# Reading a nanobody interface on a Massilia tetratricopeptide repeat protein

The starting design is a nanobody that meets helices and loops of its target, a tetratricopeptide repeat protein from Massilia, with all three CDRs and part of its framework. All structures and outcomes here come from computation, not experiment. Residues are numbered sequentially along each chain, without an antibody numbering scheme.

Target sequence: MALILDRQLDEAIFLECDAGATESDAGNFELAEKHYLKSWDMFPEPKFGWNSSQVRLYAISDFYLGWKKLEKALEWAMLVFKTELLEGDGTPQLKVGIIQFEMGNLDAAYAGFRDAFTISGKRTFQGFDKKYLNFYLAKAKEVK

Starting nanobody: EVQLVESGGGLVQAGGSLRLSCVASGIELRHHEMAWYRQPPGNERDWVATIRRKRTKYADSVKGRFTVSRDNAKNTLYLQMNSLEPEDTATYYCWDYYNRIWGQGTLVTVSS

Here is the predicted structure of the unmutated complex.
Amino acid sequence: MALILDRQLDEAIFLECDAGATESDAGNFELAEKHYLKSWDMFPEPKFGWNSSQVRLYAISDFYLGWKKLEKALEWAMLVFKTELLEGDGTPQLKVGIIQFEMGNLDAAYAGFRDAFTISGKRTFQGFDKKYLNFYLAKAKEVK
Amino acid sequence: EVQLVESGGGLVQAGGSLRLSCVASGIELRHHEMAWYRQPPGNERDWVATIRRKRTKYADSVKGRFTVSRDNAKNTLYLQMNSLEPEDTATYYCWDYYNRIWGQGTLVTVSS
Repeated sequence: MALILDRQLDEAIFLECDAGATESDAGNFELAEKHYLKSWDMFPEPKFGWNSSQVRLYAISDFYLGWKKLEKALEWAMLVFKTELLEGDGTPQLKVGIIQFEMGNLDAAYAGFRDAFTISGKRTFQGFDKKYLNFYLAKAKEVK
Repeated sequence: EVQLVESGGGLVQAGGSLRLSCVASGIELRHHEMAWYRQPPGNERDWVATIRRKRTKYADSVKGRFTVSRDNAKNTLYLQMNSLEPEDTATYYCWDYYNRIWGQGTLVTVSS
């Protein structure tokens, strides 16, 4: 079970991350990046062991994905695998698959989608663009 | 210990309404990303709705009928369900993305 971050520190990290999201929404991507990176730097050791570590990593990866910095988005999504992974939650694999798909790396995208689907089924894909699940299902029929 | 406890489920006739509650203890949900899922009898758990910061998202099957909200003073997540259909029959669970924990679930049965 993940460690519970000190309440006041968790709030401060959230506010820094929220400032990043605000700047990103305004199109100020370099300023947003500064806020997001600071929000991660504020985590005490062990950085990957806290209850909010994973959601912060997703937020940073999603920021880079929205900015079309796909290689950075992938790097941050891969850091999620250093956190305590919940059995039966394929979200880490799905996020990698999505970024690989947007990079045009369709074999790697399929592998990530297959792993996500194997772990937690079609519900993992719910809430995302339907093209990702559709791609997985079509390719899965081809390779059996 | 961090716990999520759902309540408000029950038997309701089609067209009716219910409001589900998910009360957290052991931690404050103030800004947590949270979701509602449901598991129909004999089926897999399906996503219903997510609340993230001030944004909400809904599964197509419930859009316009269900509303997710929270009350930070009561440390509670809500799901307002209107215009209920028999297909909404399921055990409803809340999910905390921060702590990656489920509640125990609350059963909703919608009769014809």

In CDR1, Glu28 pairs with the target's Arg7, Arg30 sits near that same positive charge, and His31 rests on target Phe14. In CDR2, Arg53 forms a salt bridge with target Asp18. In CDR3, Tyr98, Asn99 and Arg100 hydrogen-bond to the target's Arg56, Asn51 and Glu84 backbone, respectively, while Trp95 lies against its Leu86. This design is our first running best.

## E28R+H31F+R53G

If we make E28R+H31F+R53G, do we lose affinity? No, we are predicted to gain it, and this mutant becomes the running best.

Binder Arg28 bridges to target Glu11, although it sits near the like charge of Arg7. Phe31 spreads across the target's Glu11, Phe14 and Leu15, a largely greasy surface that plausibly suits its ring. Gly53 gives up the bridge to target Asp18. Elsewhere, binder Asp46 gains a bridge to target Arg123, and binder Asp60 loses one to Lys130. No single substitution can take the credit.

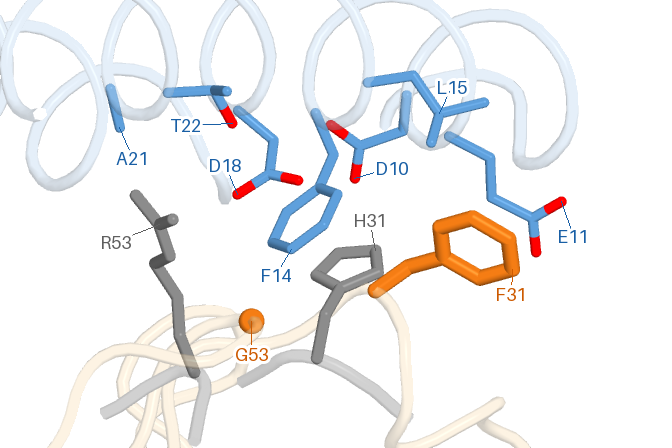
H31F and R53G beside target Glu11, Phe14, Leu15 and Asp18, with old side chains gray, new ones orange and target residues blue. Dashes in these pictures mark polar contacts in a single prediction; the text goes by what most predictions agree on, which may be fewer bonds.

## F31M+R52N+Y98F

Does F31M+R52N+Y98F retain less affinity than the running best? Yes, far less is predicted, so we set it aside.

No reliable pose emerges. Binder Phe31 and Arg52 both lay against target Phe14, and Tyr98 hydrogen-bonded to target Arg56. Disturbing all three together may be too much.

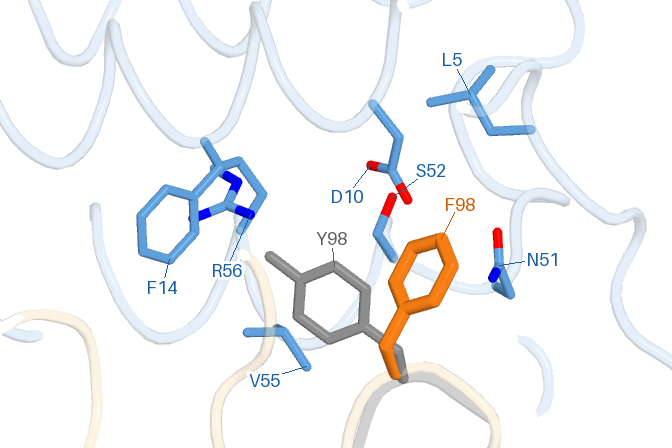
Y98F laid onto the earlier pose, near target Asp10, Ser52, Val55 and Arg56.

## R28N+R52S+Y98F

Would R28N+R52S+Y98F hurt how this binder sticks? Yes, it is predicted to hurt, and the running best stands.

Neutral Asn28 loses the bridge to target Glu11, and the binder's short Ser52 no longer reaches target Phe14. Phe98 keeps the ring's packing but lacks the hydroxyl that bonded to target Arg56. Any of these losses could contribute.

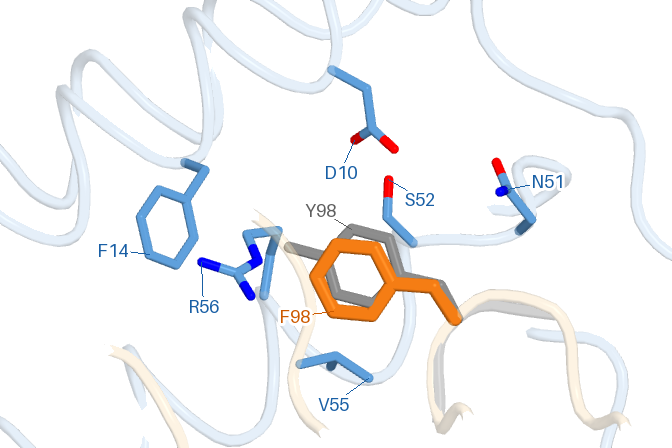
Y98F among target Asp10, Ser52, Val55 and Arg56.

## R100F

Does R100F improve complementarity at the interface? No, modelled binding worsens sharply, so Arg100 stays.

The binder's arginine hydrogen-bonded to target Gln54 and the Glu84 backbone while lying against Leu86. Phenylalanine keeps only the leucine contact. Its side chain cannot donate hydrogen bonds, which suggests that packing alone is insufficient here.

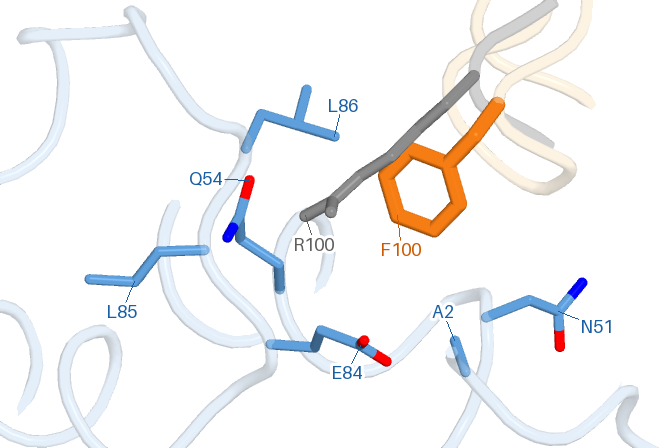
R100F beside target Gln54, Glu84 and Leu86.

## R30I+R100H

Is R30I+R100H worth synthesizing for tighter binding? No, it is predicted to bind worse, and we keep neither substitution.

Binder position 30 only grazes the target before and after. His100 still touches target Leu86 but loses both hydrogen bonds. Though polar, histidine probably lacks arginine's reach.

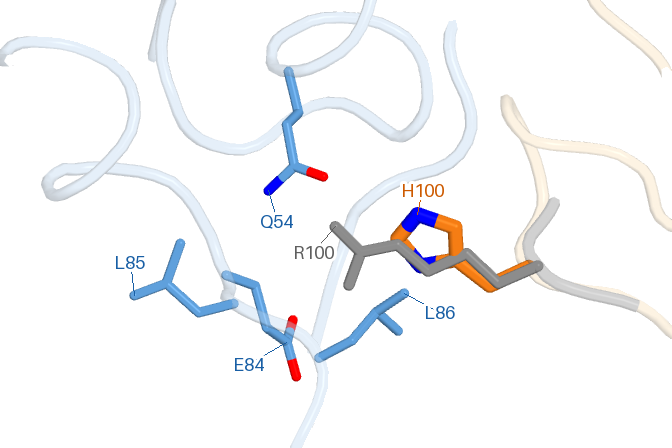
R100H near target Gln54, Glu84 and Leu86.

## F31Y+G53E+A59P

Would F31Y+G53E+A59P be preferred over the running best? No, the running best is predicted to bind far better, and it remains.

This mutant has no dependable pose. Binder Tyr31 adds a hydroxyl at a packed site, Glu53 puts an acid near target Asp18, and Pro59 constrains the backbone. We cannot tell which matters most.

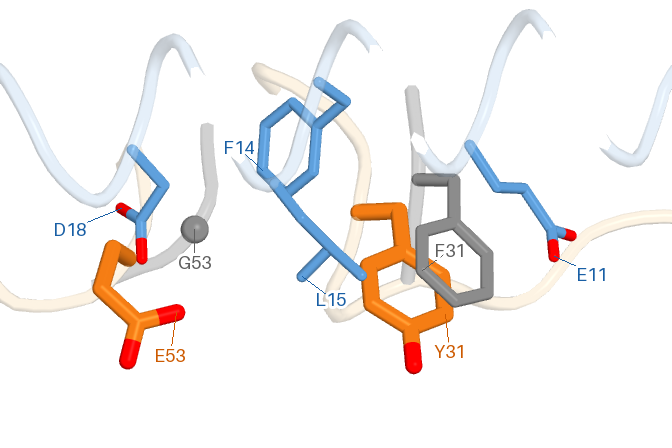
F31Y and G53E with target Glu11, Phe14, Leu15 and Asp18.

## R30F+F31L+Y98E

If we make R30F+F31L+Y98E, do we lose affinity? Yes, predicted affinity falls, so we leave these behind.

Binder Phe30 merely brushes target Phe14, and the smaller Leu31 loses touch with target Leu15. Glu98 gains a salt bridge to target Arg56 but also approaches Asp10, so repulsion may offset the attraction.

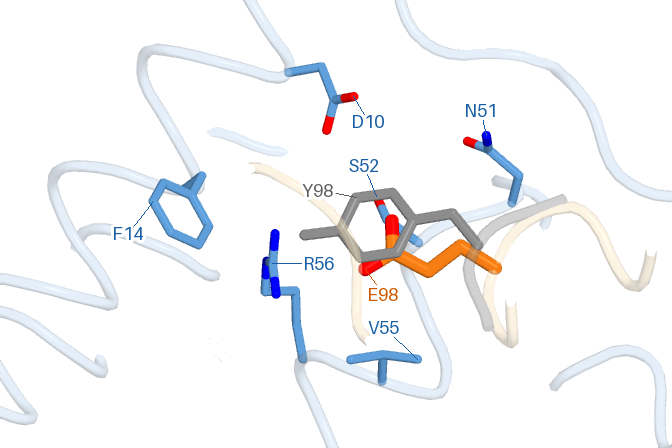
Y98E among target Asp10, Ser52, Val55 and Arg56.

## R28F

Does R28F retain less affinity than the running best? Yes, much less in the model, so Arg28 stays.

Binder Phe28 lies against target Arg7, removing the like-charge pairing but also the bridge to Glu11. That bridge appears to be worth more than relief from the repulsion.

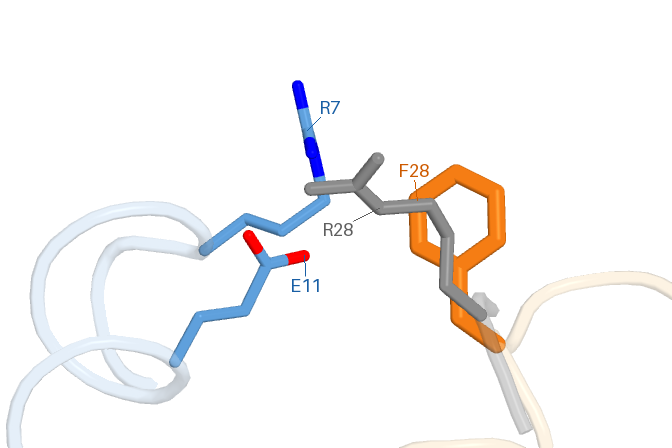
R28F next to target Arg7 and Glu11.

## R28K+H32Y

Would R28K+H32Y hurt how this binder sticks? Yes, it is expected to hurt, and the running best is unchanged.

Binder Lys28 keeps the positive charge yet scarcely reaches target Glu11. Position 32 trades a glancing contact with target Phe14 for equally faint ones with Arg7 and Asp10. Arginine's longer, forked side chain may matter at 28, although Tyr32 could share the blame.

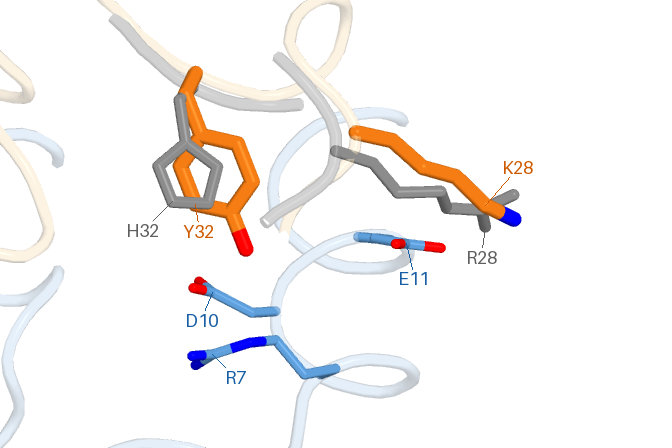
R28K and H32Y near target Arg7, Asp10 and Glu11.

## R55H+Y97W+Y98D

Does R55H+Y97W+Y98D improve complementarity? No, predicted binding is far worse, and nothing carries forward.

The model finds no convincing pose. Binder Arg55 had bridged to target Asp25 and bonded to the Ala21 backbone, roles that histidine may fill poorly. Trp97 adds bulk by target Val55, and Asp98 risks repelling target Asp10.

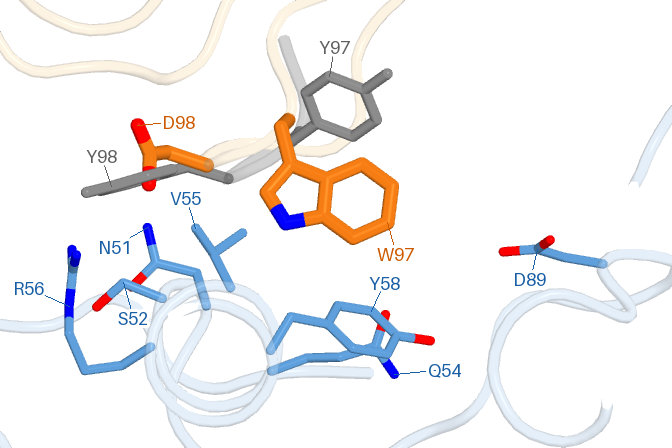
Y98D and Y97W laid onto the earlier pose, near target Ser52, Gln54, Val55 and Arg56.

## A59S

Is A59S worth synthesizing for tighter binding? Probably not, since predicted binding is about the same, and we keep Ala59.

Neither side chain at this binder position makes lasting contact with the target, so the added hydroxyl apparently has little to do.

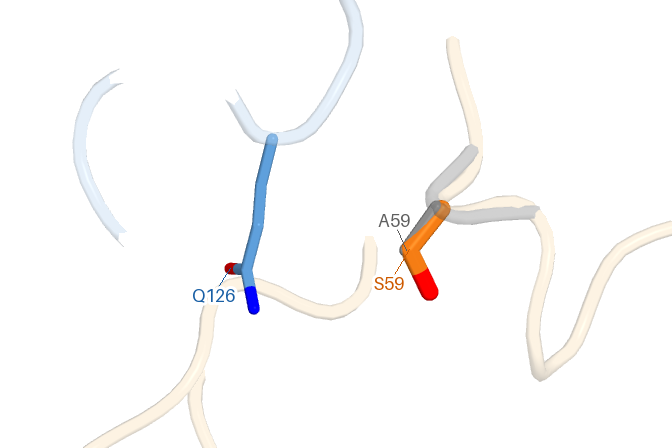
A59S with target Gln126.

## R28D+F31H

Would R28D+F31H be preferred over the running best? No, the running best is computed to bind much better and keeps its place.

No pose is trustworthy. Binder Asp28 replaces target Glu11's partner with a like charge, and His31 offers a more polar ring. The starting design held a pose with an acid and histidine here, so its Arg53 bridge or longer Glu28 may have compensated.

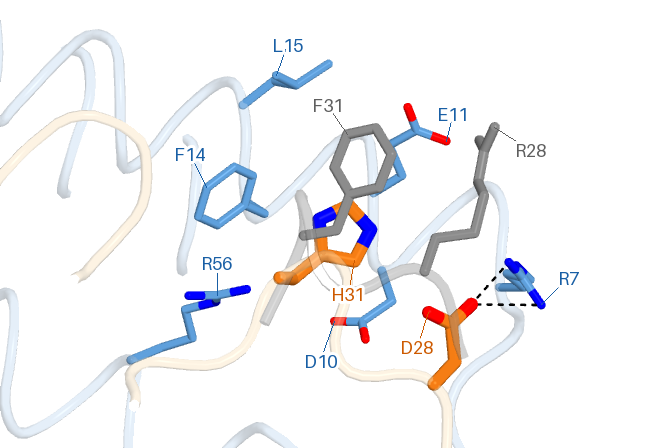
R28D and F31H beside target Arg7, Glu11, Phe14 and Leu15.

## R55D

If we make R55D, do we lose affinity? Yes, the predicted loss is large, so the arginine stays.

This substitution alone leaves the pose uncertain. Binder Arg55 paired with target Asp25 and bonded to the Ala21 backbone. A short, negative aspartate would probably lose both contacts and repel the target's acid.

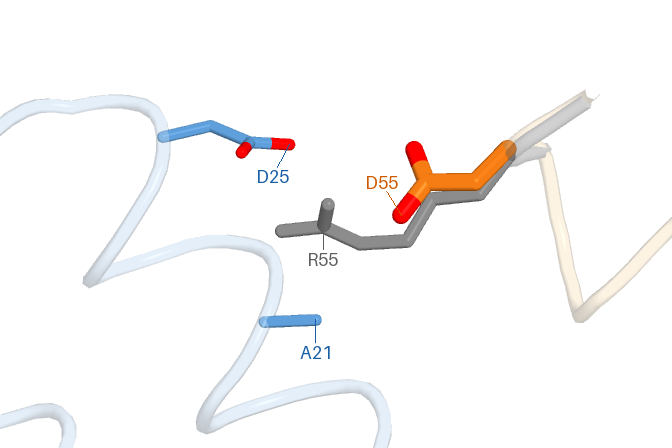
R55D laid onto the earlier pose, beside target Ala21 and Asp25.

## R52T+T56I

Does R52T+T56I retain less affinity than the running best? No, it is predicted to hold more, and it becomes the running best.

Binder Thr52 rests on target Phe14 as arginine did, perhaps through the methyl group that serine lacked. Ile56, like the threonine before it, has no stable target contact. Binder Arg55 gains a bridge to target Asp18, which may explain the improvement, though we cannot assign it to either substitution.

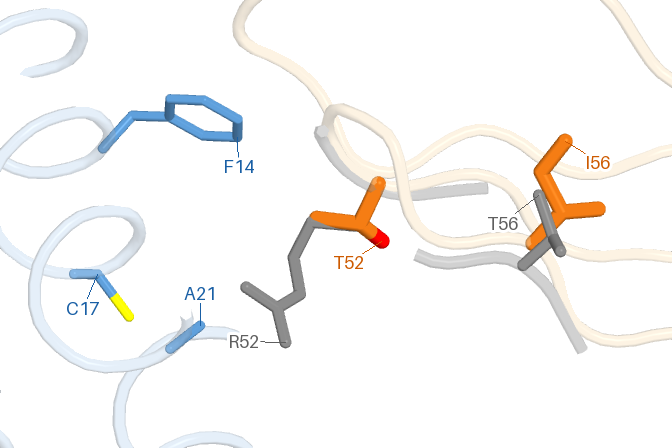
R52T and T56I with target Phe14, Cys17 and Ala21.

## Y98N

Would Y98N hurt how this binder sticks? No, it is predicted to help, and we carry it forward.

Binder Asn98 gives up tyrosine's contacts with target Asp10 and Arg56, but hydrogen-bonds to target Ser52 and still touches Val55. Binder His32 now bonds to target Asp10, while binder Glu33 and Thr52 lose packing contacts. A small, neutral amide may free room near Asp10 without the charge that glutamate or aspartate brings.

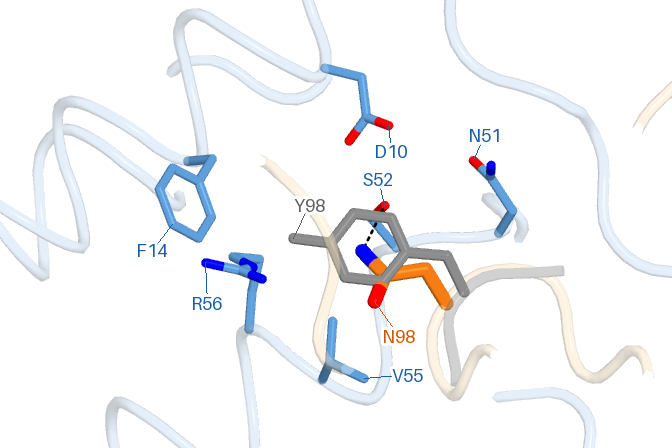
Y98N among target Asp10, Ser52, Val55 and Arg56.

## F31R+N98Y

Does F31R+N98Y improve complementarity? No, modelled binding worsens greatly, so the running best stands.

No credible pose remains. Restoring binder Tyr98 undoes the previous gain, but that design had a pose, which points to Arg31 as the cause of its loss. A charged side chain probably suits the target's Phe14 and Leu15 poorly, even with Glu11 nearby.

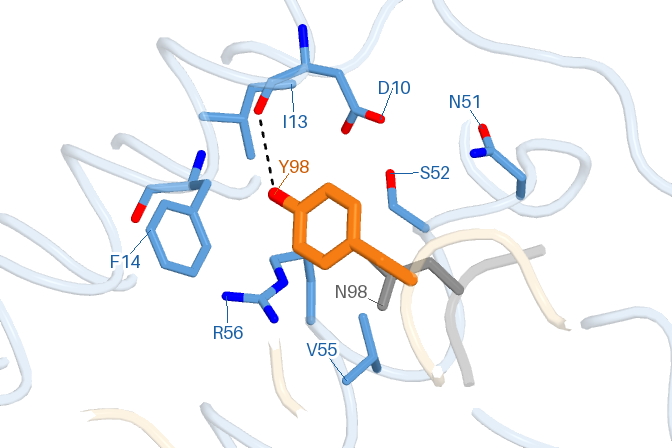
N98Y near target Asp10, Ser52, Val55 and Arg56.

## What the target asks of a binder

The overall best design carries E28R+H31F+R52T+R53G+T56I+Y98N. It is predicted to bind far better than the start, and its interface is modelled with confidence.

Its sequence: EVQLVESGGGLVQAGGSLRLSCVASGIRLRFHEMAWYRQPPGNERDWVATITGKRIKYADSVKGRFTVSRDNAKNTLYLQMNSLEPEDTATYYCWDYNNRIWGQGTLVTVSS

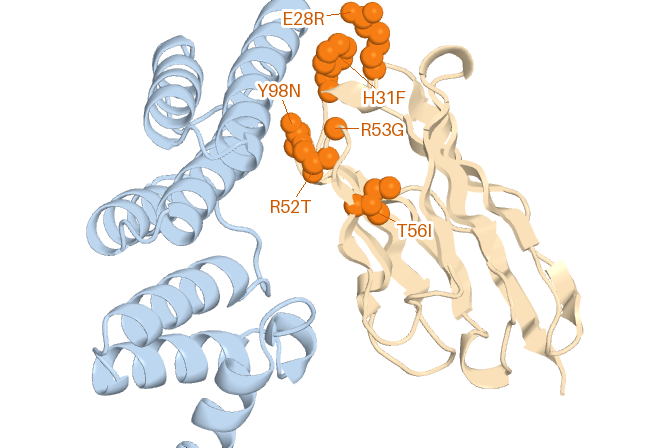
The whole complex, with the target pale blue, the binder pale orange and side chains that differ from the start as orange spheres.

The predictions favor three binder arginines: Arg28 for target Glu11, Arg55 for the acidic stretch around target Asp18 and Asp25, and Arg100 for target Gln54 and the Glu84 backbone. They also favor a nonpolar ring at binder position 31, over target Phe14 and Leu15, and a small, neutral hydrogen-bonding residue at 98, facing target Ser52. Binder Thr52, Gly53 and Ile56 arrived in favorable combinations, so their individual value is unknown.

Binder His32, Trp95 and Asn99 add contacts with the target's Asp10, Leu86 and Asn51, respectively. In the framework, Trp47 lies on target Gln126 and Gly127, while Asp46 and Asp60 pair with target Arg123 and Lys130.

The predictions argue against phenylalanine at binder positions 28 or 100, a negative charge at 55 and a positive one at 31. Acids at 28 or 98 also fared poorly, though only in combination with other substitutions.